# A nanobody against an LSM domain protein

The starting design is a 120-residue nanobody that sits with all three of its binding loops, CDR1, CDR2 and CDR3, against an LSM domain-containing protein from Planctomycetota. Every structure and binding outcome here comes from a predictive model, not from measurement.

Target: MGRSVEESLVEELAGLVGRPVVLDTAGSVVYLGTLLKISGAGFWLGDADLHDTSEGHATKEGYILEAKNVGIRVNRKHLFVLRSAVISLSALEDVSDS

Starting nanobody: QVQLQESGGGLVQPGGSLRLSCAASGLVSRYALMSWYRQAPGKERELVATTVLGSDYIQYADSVKGRFTISRDNAKNTVSLQMNSLKPEDTAVYYCNLRNAQGARTTDYWGQGTQVTVSS

Predicted complex (target, then binder):
């Protein structure tokens, strides 16, 4: 029995729905927000921060750690992120302190 | 800090209907995930239906699609499960679950469960 891409994503990521997450990209952009919905095309985030670290002096990791500790600086109420843009997804709670 | 109040369980004949309700009180986050789970004797607990408050996200288990409908009242932090065309295999204890986010941390809250029995 084969599974669609969407079914596979839901199976692997369902435990993250309702949690604040980090969606990493290959470049300088990071997406933070509450994971609301998973589809084969991508991810819906609520109370999200679309942030391009090339616009400031903080590193991507420093920015993510700040968000874990002090909260997400919301600049998008609802945001859909294309699956093809994302290289990894993790719970914000699981970001390691260094 | 979050309390869940379940209601609506009972005994019903096959083909009948019941409506379950779960009201959350306390500090409930804007996008809290509210779900119904069920557990029959000798079986693992399974997800029945889920929704996110403040959004249109809804998911159903395949076994209940077309027969069960989850609905929500975001202002009252309440979800309901309308169960139609009930079958003996729907017999289980039904649990309300709420997943709440506070900062980066999430916490699951569970109700005490309500029995649904479908029997001729």
């Amino acid at each position: 029995m084969g599974r669609s891409v969407e079914e596979s994503l839901v199976e692997e990521l369902a435990g993250l729905v309702g949690r604040p997450v980090v969606l990493d990209t290959a470049g300088s952009v990071v997406y933070l927000g509450t994971l609301l919905k998973i589809s084969g095309a991508g991810f819906w985030l609520g109370d999200a921060d679309l942030h391009d670290t090339s616009e400031g002096h903080a590193t991507k990791e420093g920015y993510i750690l700040e968000a874990k500790n002090v909260g997400i600086r919301v600049n998008r109420k609802h945001l859909f992120v294309l699956r093809s843009a994302v290289i990894s997804l993790s719970a914000l709670e699981d970001v390691s302190d260094s | 800090q979050v309390q869940l109040q379940e209601s609506g369980g009972g005994l019903v004949q096959p083909g009948g209907s019941l409506r379950l309700s779960c009201a959350a009180s306390g500090l409930v986050s804007r996008y809290a995930l509210m779900s119904w789970y069920r557990q029959a004797p000798g079986k693992e607990r399974e997800l029945v239906a889920t929704t996110v408050l403040g959004s249109d996200y809804i998911q159903y288990a395949d076994s209940v699609k077309g027969r069960f409908t989850i609905s929500r009242d975001n202002a009252k932090n309440t979800v309901s499960l309308q169960m139609n065309s009930l079958k003996p295999e729907d017999t289980a204890v039904y649990y309300c679950n709420l997943r709440n986010a506070q900062g980066a941390r999430t916490t699951d809250y569970w109700g005490q469960g309500t029995q649904v029995t479908v029997s001729s």

Residues are numbered sequentially along each chain, not by an antibody scheme. In CDR1, Arg30 forms a salt bridge with the target's Asp47, Tyr31 lies against the target's Leu36, and Leu33 meets the target's Val17. Tyr57 of CDR2 covers target residues Val17, Leu36 and Lys37. CDR3 reaches from the target's Gly15, Arg19 and Pro20 to its Lys68, Leu92 and Glu93.

Each trial mutates the current lead, meaning the best design so far, and is compared with it.

## The loops across the target's face

What happens when the binder changes Leu33 to Lys, Tyr57 to Leu, Gly103 to Val and Ala104 to Val together? Predicted binding is reduced, and the model cannot place the nanobody reliably. Lys33 brings a charge where leucine met the target's nonpolar Val17, and Leu57 removes an aromatic ring. The valines add bulk where CDR3 approached target residues Pro20, Lys68 and Leu92. Any of these could be responsible.

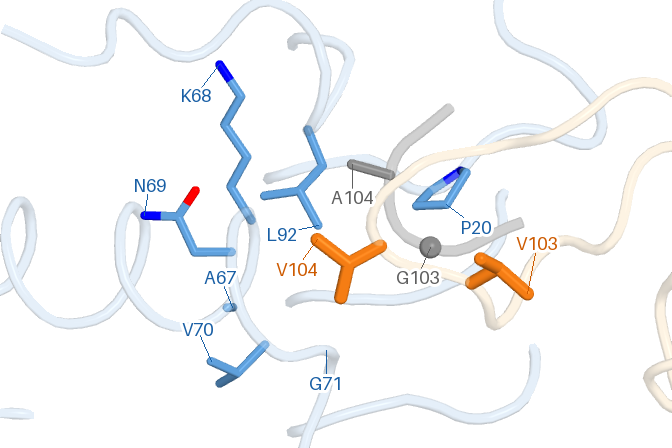
Ala104 to Val and Gly103 to Val near Pro20, Lys68 and Leu92, with old side chains gray, new ones orange and target residues blue. Dashes in these pictures mark polar contacts in a single prediction; only those that persist from model to model count as bonds in the text.

How about Val28 to Ile, Arg30 to Ser, Ala104 to Ser and Thr106 to Ser? This set is also a predicted loss, with no dependable binding position. Val28 had no lasting contact, but the others touched the target: Arg30 at Asp47, Ala104 at Lys68, Leu92 and Glu93, and Thr106 at Arg19 and Glu93. The trial cannot separate their effects.

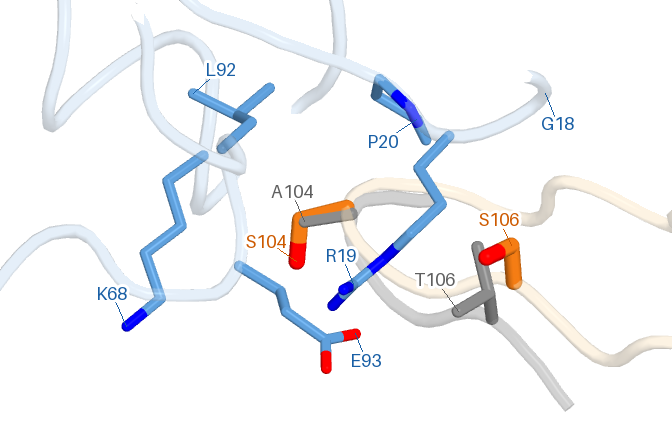
Ala104 to Ser and Thr106 to Ser, with the target's Arg19, Lys68, Leu92 and Glu93.

What does Thr106 to Ser do alone in CDR3? The design is less likely to bind, by the model, and its placement is uncertain. Threonine rested against the target's Arg19 and hydrogen-bonded to it, while its backbone bonded to Glu93. Serine keeps the hydroxyl but lacks the methyl group, which may help hold this design's loop in place.

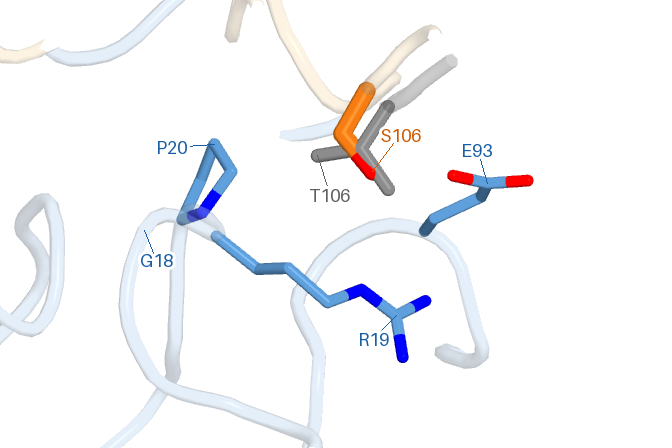
Thr106 to Ser beside the target's Arg19, Pro20 and Glu93.

Elsewhere in CDR3, what comes of Arg99 to Asn? Predicted affinity falls, and no clear complex emerges. Arginine donated a hydrogen bond to the backbone of the target's Gly15. Asparagine can donate too, but is probably too short to reach.

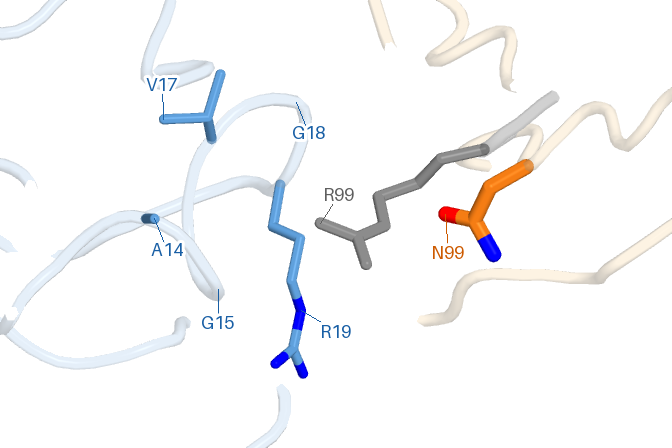
Arg99 to Asn near the target's Gly15, Val17 and Arg19.

How does Arg30 to Ser fare by itself in CDR1? The result is a predicted loss, with the nanobody's position unresolved. A short, neutral serine cannot make the salt bridge to the target's Asp47, which suggests that this charge pair helps anchor the loop.

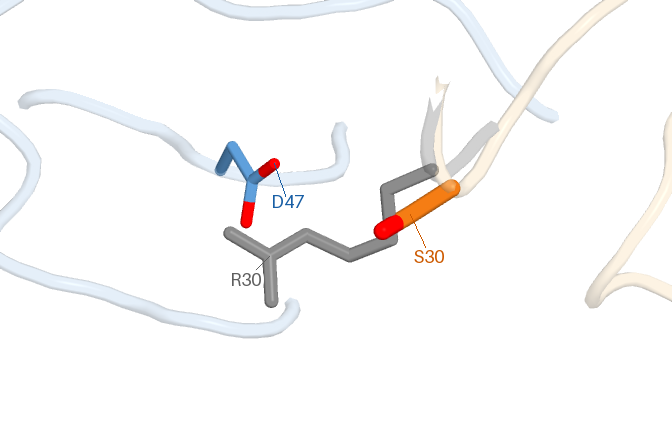
Arg30 to Ser with the target's Asp47.

And if the binder's Arg99 changes to His? Predicted binding is reduced, again without a trustworthy placement. Histidine is shorter than arginine and mostly uncharged, so it may be just as unable as asparagine to hold the target's Gly15 backbone.

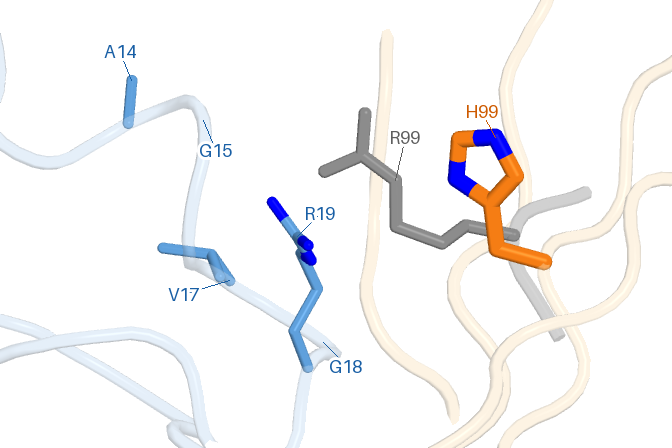
Arg99 to His near the target's Gly15, Val17 and Arg19.

What follows from Tyr31 to Ser in CDR1? The model finds binding less likely and settles on no arrangement. Tyrosine lay against target residues Leu36, Gly46 and Asp47 and hydrogen-bonded to His78. Serine offers a hydroxyl but no ring, and probably leaves that surface uncovered.

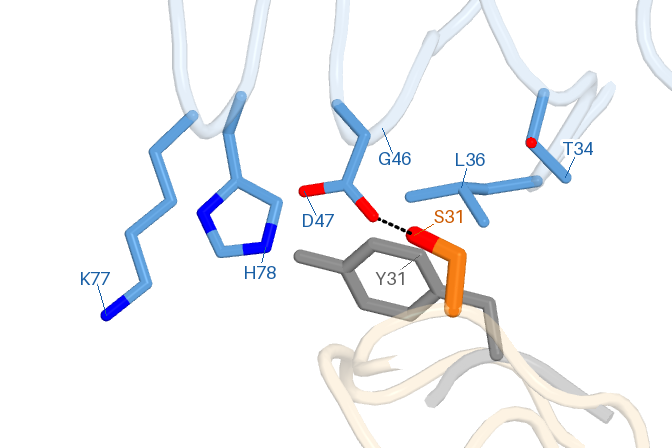
Tyr31 to Ser among the target's Leu36, Gly46, Asp47 and His78.

## CDR2 and the target's strands

What does the model make of Tyr57 to Asp? Predicted affinity rises, and this design becomes the current lead. The binder gives up tyrosine's contacts with the target's Val17 and Leu36, but aspartate stays against Lys37 and forms a salt bridge with it. Pairing with the lysine's positive charge appears to be worth more here than the ring's wider coverage.

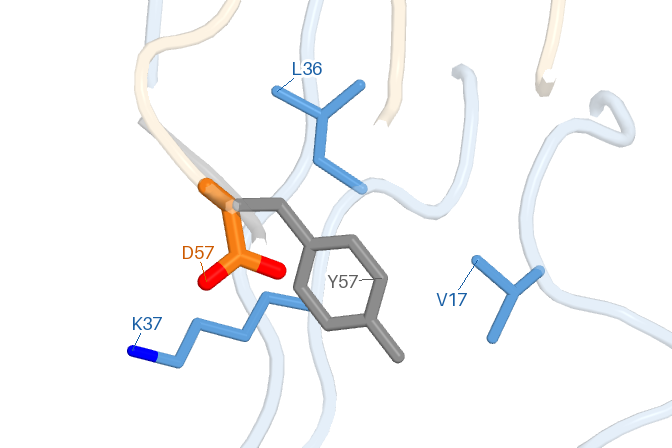
Tyr57 to Asp with the target's Val17, Leu36 and Lys37.

Two residues away, what is the effect of Ser55 to Phe? It brings a large predicted gain and joins Asp57 in the current lead. Serine had no lasting contact, whereas phenylalanine nestles against target residues Leu36, Lys37, Trp44 and His78. Burying a ring on this largely nonpolar, partly aromatic patch is the likely benefit. The binder's Tyr31 also gains contact with His78 and a hydrogen bond to the Lys77 backbone, while Thr106 loses its hydrogen bond to Arg19.

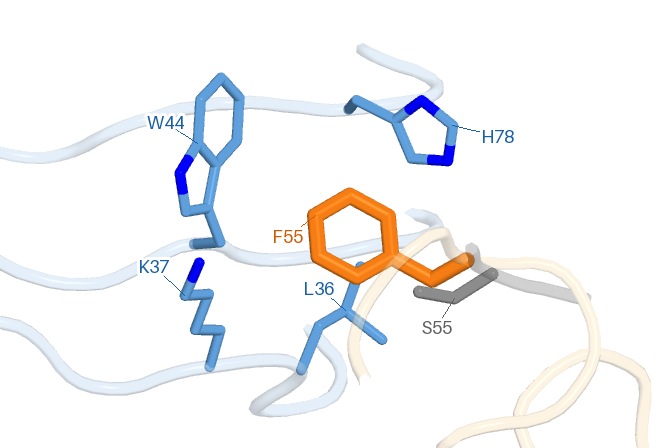
Ser55 to Phe among the target's Leu36, Lys37, Trp44 and His78.

Does Ile58 to His, in the same loop, make a difference? Predicted binding is essentially unchanged, and the mutation is not kept. Neither side chain holds a contact with the target, which fits the lack of effect.

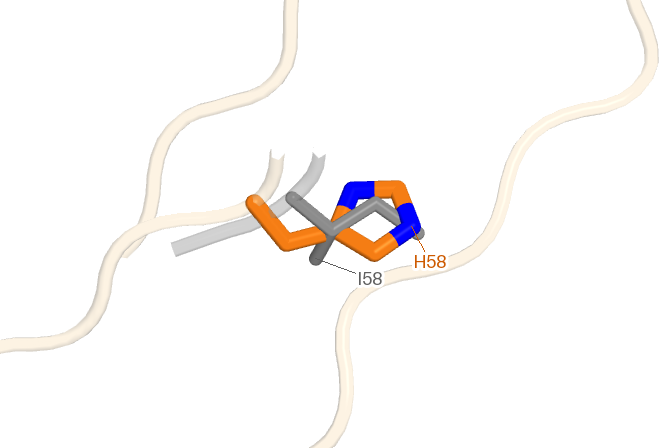
Ile58 to His, with no target residue near enough to be drawn.

## Around the target's Val17 and Arg19

What happens with Leu33 to Ile in CDR1? Predicted affinity falls sharply. Isoleucine still meets the target's Val17 and adds Gly18, while the binder's Tyr31 loses contact with the target's Thr34. These small shifts hardly explain so large a loss. One possibility is that isoleucine's branch, close to the backbone, fits poorly here.

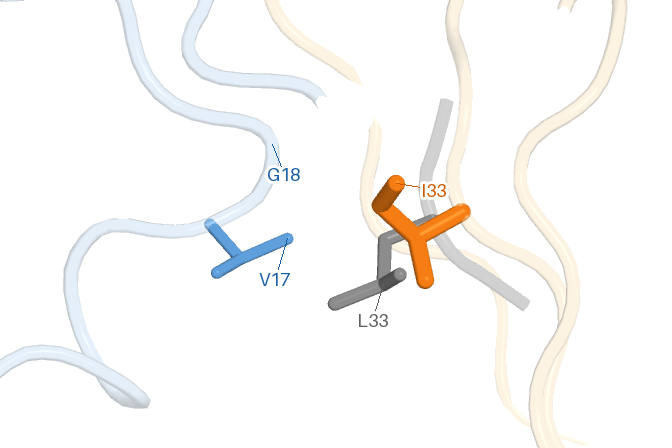
Leu33 to Ile beside the target's Val17 and Gly18.

How do Leu33 to Ala, Gly54 to Asn, Ile58 to His and Thr106 to Ser work as a set? Predicted binding is improved, and all four pass into the current lead. Ala33 keeps the contact with the target's Val17, and Asn54, like the glycine, only grazes His78. His58 makes a backbone hydrogen bond to Lys37, and Ser106 restores the hydrogen bond to Arg19.

The binder's Gln59 now rests against the target's Ile38 and bonds to its backbone. In return, Tyr31 gives up its Lys77 bond and its close fit against His78, and the binder's Asp62 comes near the like-charged Glu7. No single mutation can take the credit. His58 alone was neutral and Ser106 alone was a predicted loss in the starting design, so context seems to matter.

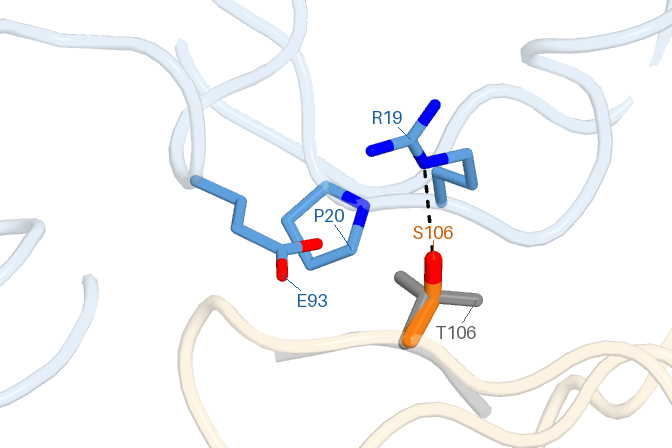
Thr106 to Ser beside the target's Arg19, Pro20 and Glu93.

What about Arg30 to Lys, Tyr31 to Gln, Arg99 to Thr and Ala104 to Ser? Together they give a large predicted loss, and the model no longer finds a reliable fit. Lys30 keeps a positive charge that could face the target's Asp47, but Gln31 removes the ring from Leu36. Thr99 shortens the side chain that reached Gly15 and Val17, and Ser104 adds polarity beside Leu92. The individual costs are unknown.

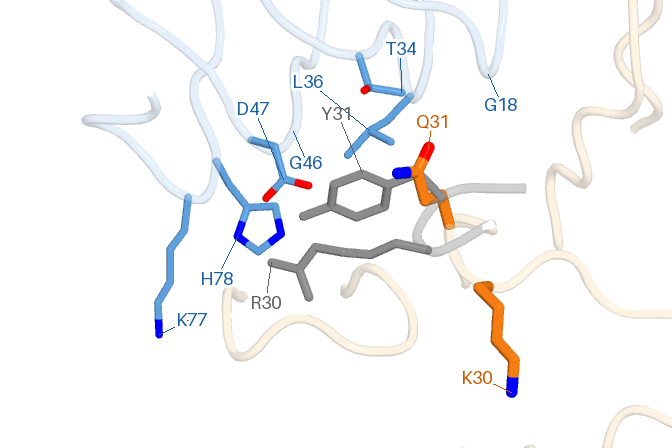
Tyr31 to Gln and Arg30 to Lys near the target's Leu36, Asp47 and His78.

Where does Arg99 to Gly leave the binder? It is less likely to bind, by the model. In the current lead, arginine bonds to the backbone of the target's Gly15 and Val17 and lies along Arg19. Glycine merely brushes Gly18, and the binder's Arg105 also loses contact with Glu93. As with asparagine and histidine, the missing reach is a plausible cause.

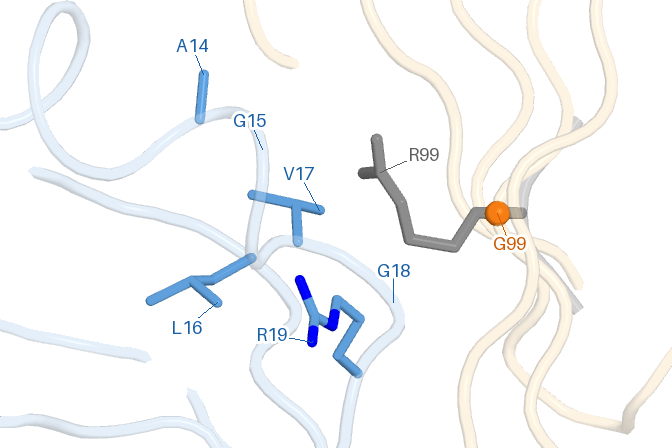
Arg99 to Gly with the target's Gly15, Val17, Gly18 and Arg19.

How does Val28 to Ile in CDR1 play out alone? Predicted affinity stays about level, and valine is retained. Neither residue engages the target steadily, so the extra carbon has little to act on.

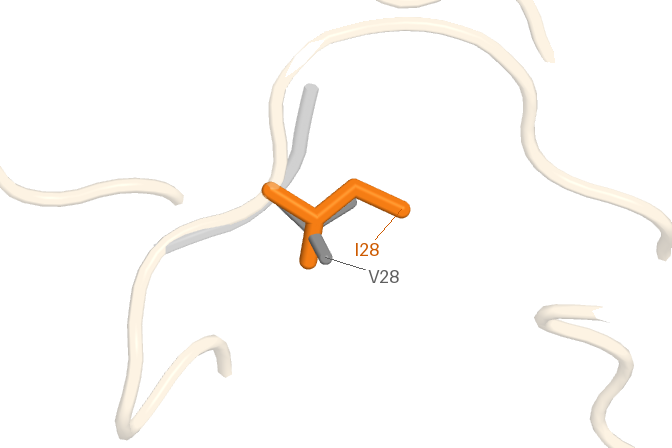
Val28 to Ile, with no target residue close enough to show.

What results from Arg30 to Leu, Ala33 to Val, Arg99 to Thr and Ser106 to Ile? Predicted binding is greatly reduced, with no convincing placement. The mutations remove side chains that bonded to the target's Asp47, Gly15, Val17 and Arg19. Val33 also branches near the backbone, as Ile33 did. Several causes are plausible, and none is isolated.

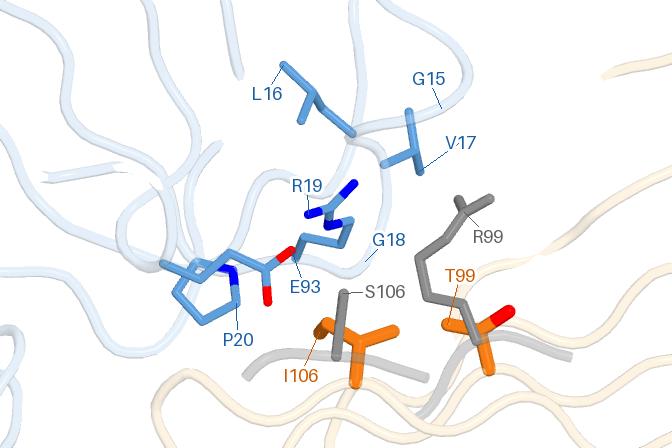
Arg99 to Thr and Ser106 to Ile near the target's Gly15, Val17, Arg19 and Glu93.

## Beside the target's Ile38 and His78

In CDR2, what does Gln59 to Leu do? Predicted affinity falls. Leucine keeps contact with the target's Val10 and adds Ala14, but leaves Ile38 and cannot bond to its backbone as glutamine's amide did. The binder's His58 loses its backbone bond to Lys37, Asp62 leaves Glu7, and Tyr31 trades Thr34 for closer contact with His78. The new nonpolar contact apparently does not repay the lost hydrogen bonds.

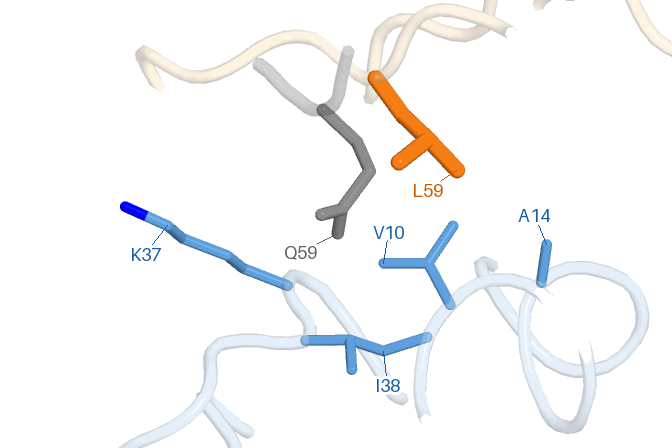
Gln59 to Leu among the target's Val10, Ala14, Lys37 and Ile38.

And Tyr31 to Phe in CDR1? Predicted binding is about the same, so tyrosine stays. Phenylalanine covers the same target residues, Thr34, Leu36, Gly46 and Asp47, without the hydrogen bond to His78. Set beside the serine trial, this suggests that the ring matters more than the hydroxyl.

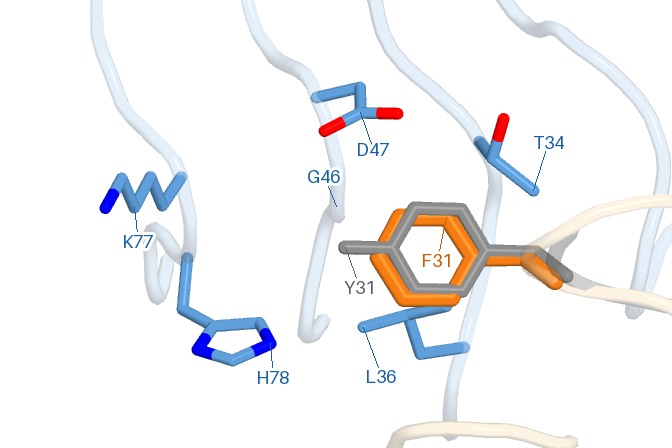
Tyr31 to Phe among the target's Thr34, Leu36, Gly46, Asp47 and His78.

## The whole interface

The best design carries Leu33 to Ala, Gly54 to Asn, Ser55 to Phe, Tyr57 to Asp, Ile58 to His and Thr106 to Ser. By the model, it is far more likely to bind than the starting design, and its interface is predicted with confidence.

Final nanobody: QVQLQESGGGLVQPGGSLRLSCAASGLVSRYAAMSWYRQAPGKERELVATTVLNFDDHQYADSVKGRFTISRDNAKNTVSLQMNSLKPEDTAVYYCNLRNAQGARSTDYWGQGTQVTVSS

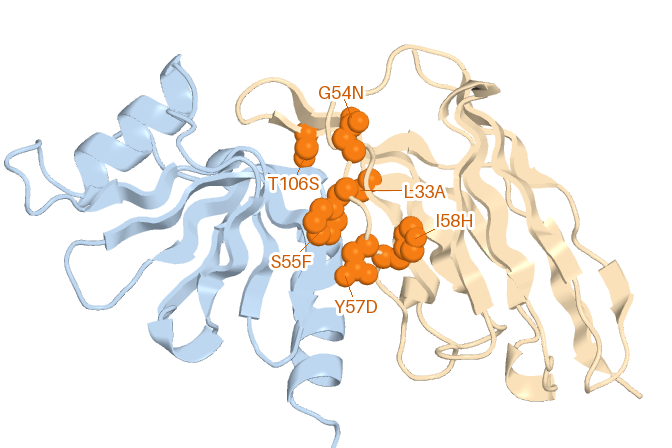
The final complex, with the target pale blue, the binder pale orange and the side chains that differ from the start as orange spheres.

The predictions favor aromatic rings around the target's Leu36: phenylalanine at binder position 55, facing Trp44 and His78, and tyrosine or phenylalanine at 31. They favor opposite charges nearby, with Arg30 at the target's Asp47 and Asp57 at its Lys37. They also favor long hydrogen-bond donors that reach the target's backbone, Arg99 to Gly15 and Val17, and Gln59 to Ile38.

Alanine at binder position 33 and serine at 106 are supported only as part of a combination, and the single changes at 28 and 58 make little difference. The model disfavors shortening Arg99, stripping the charge from 30 or the ring from 31, and placing isoleucine at 33 or leucine at 59.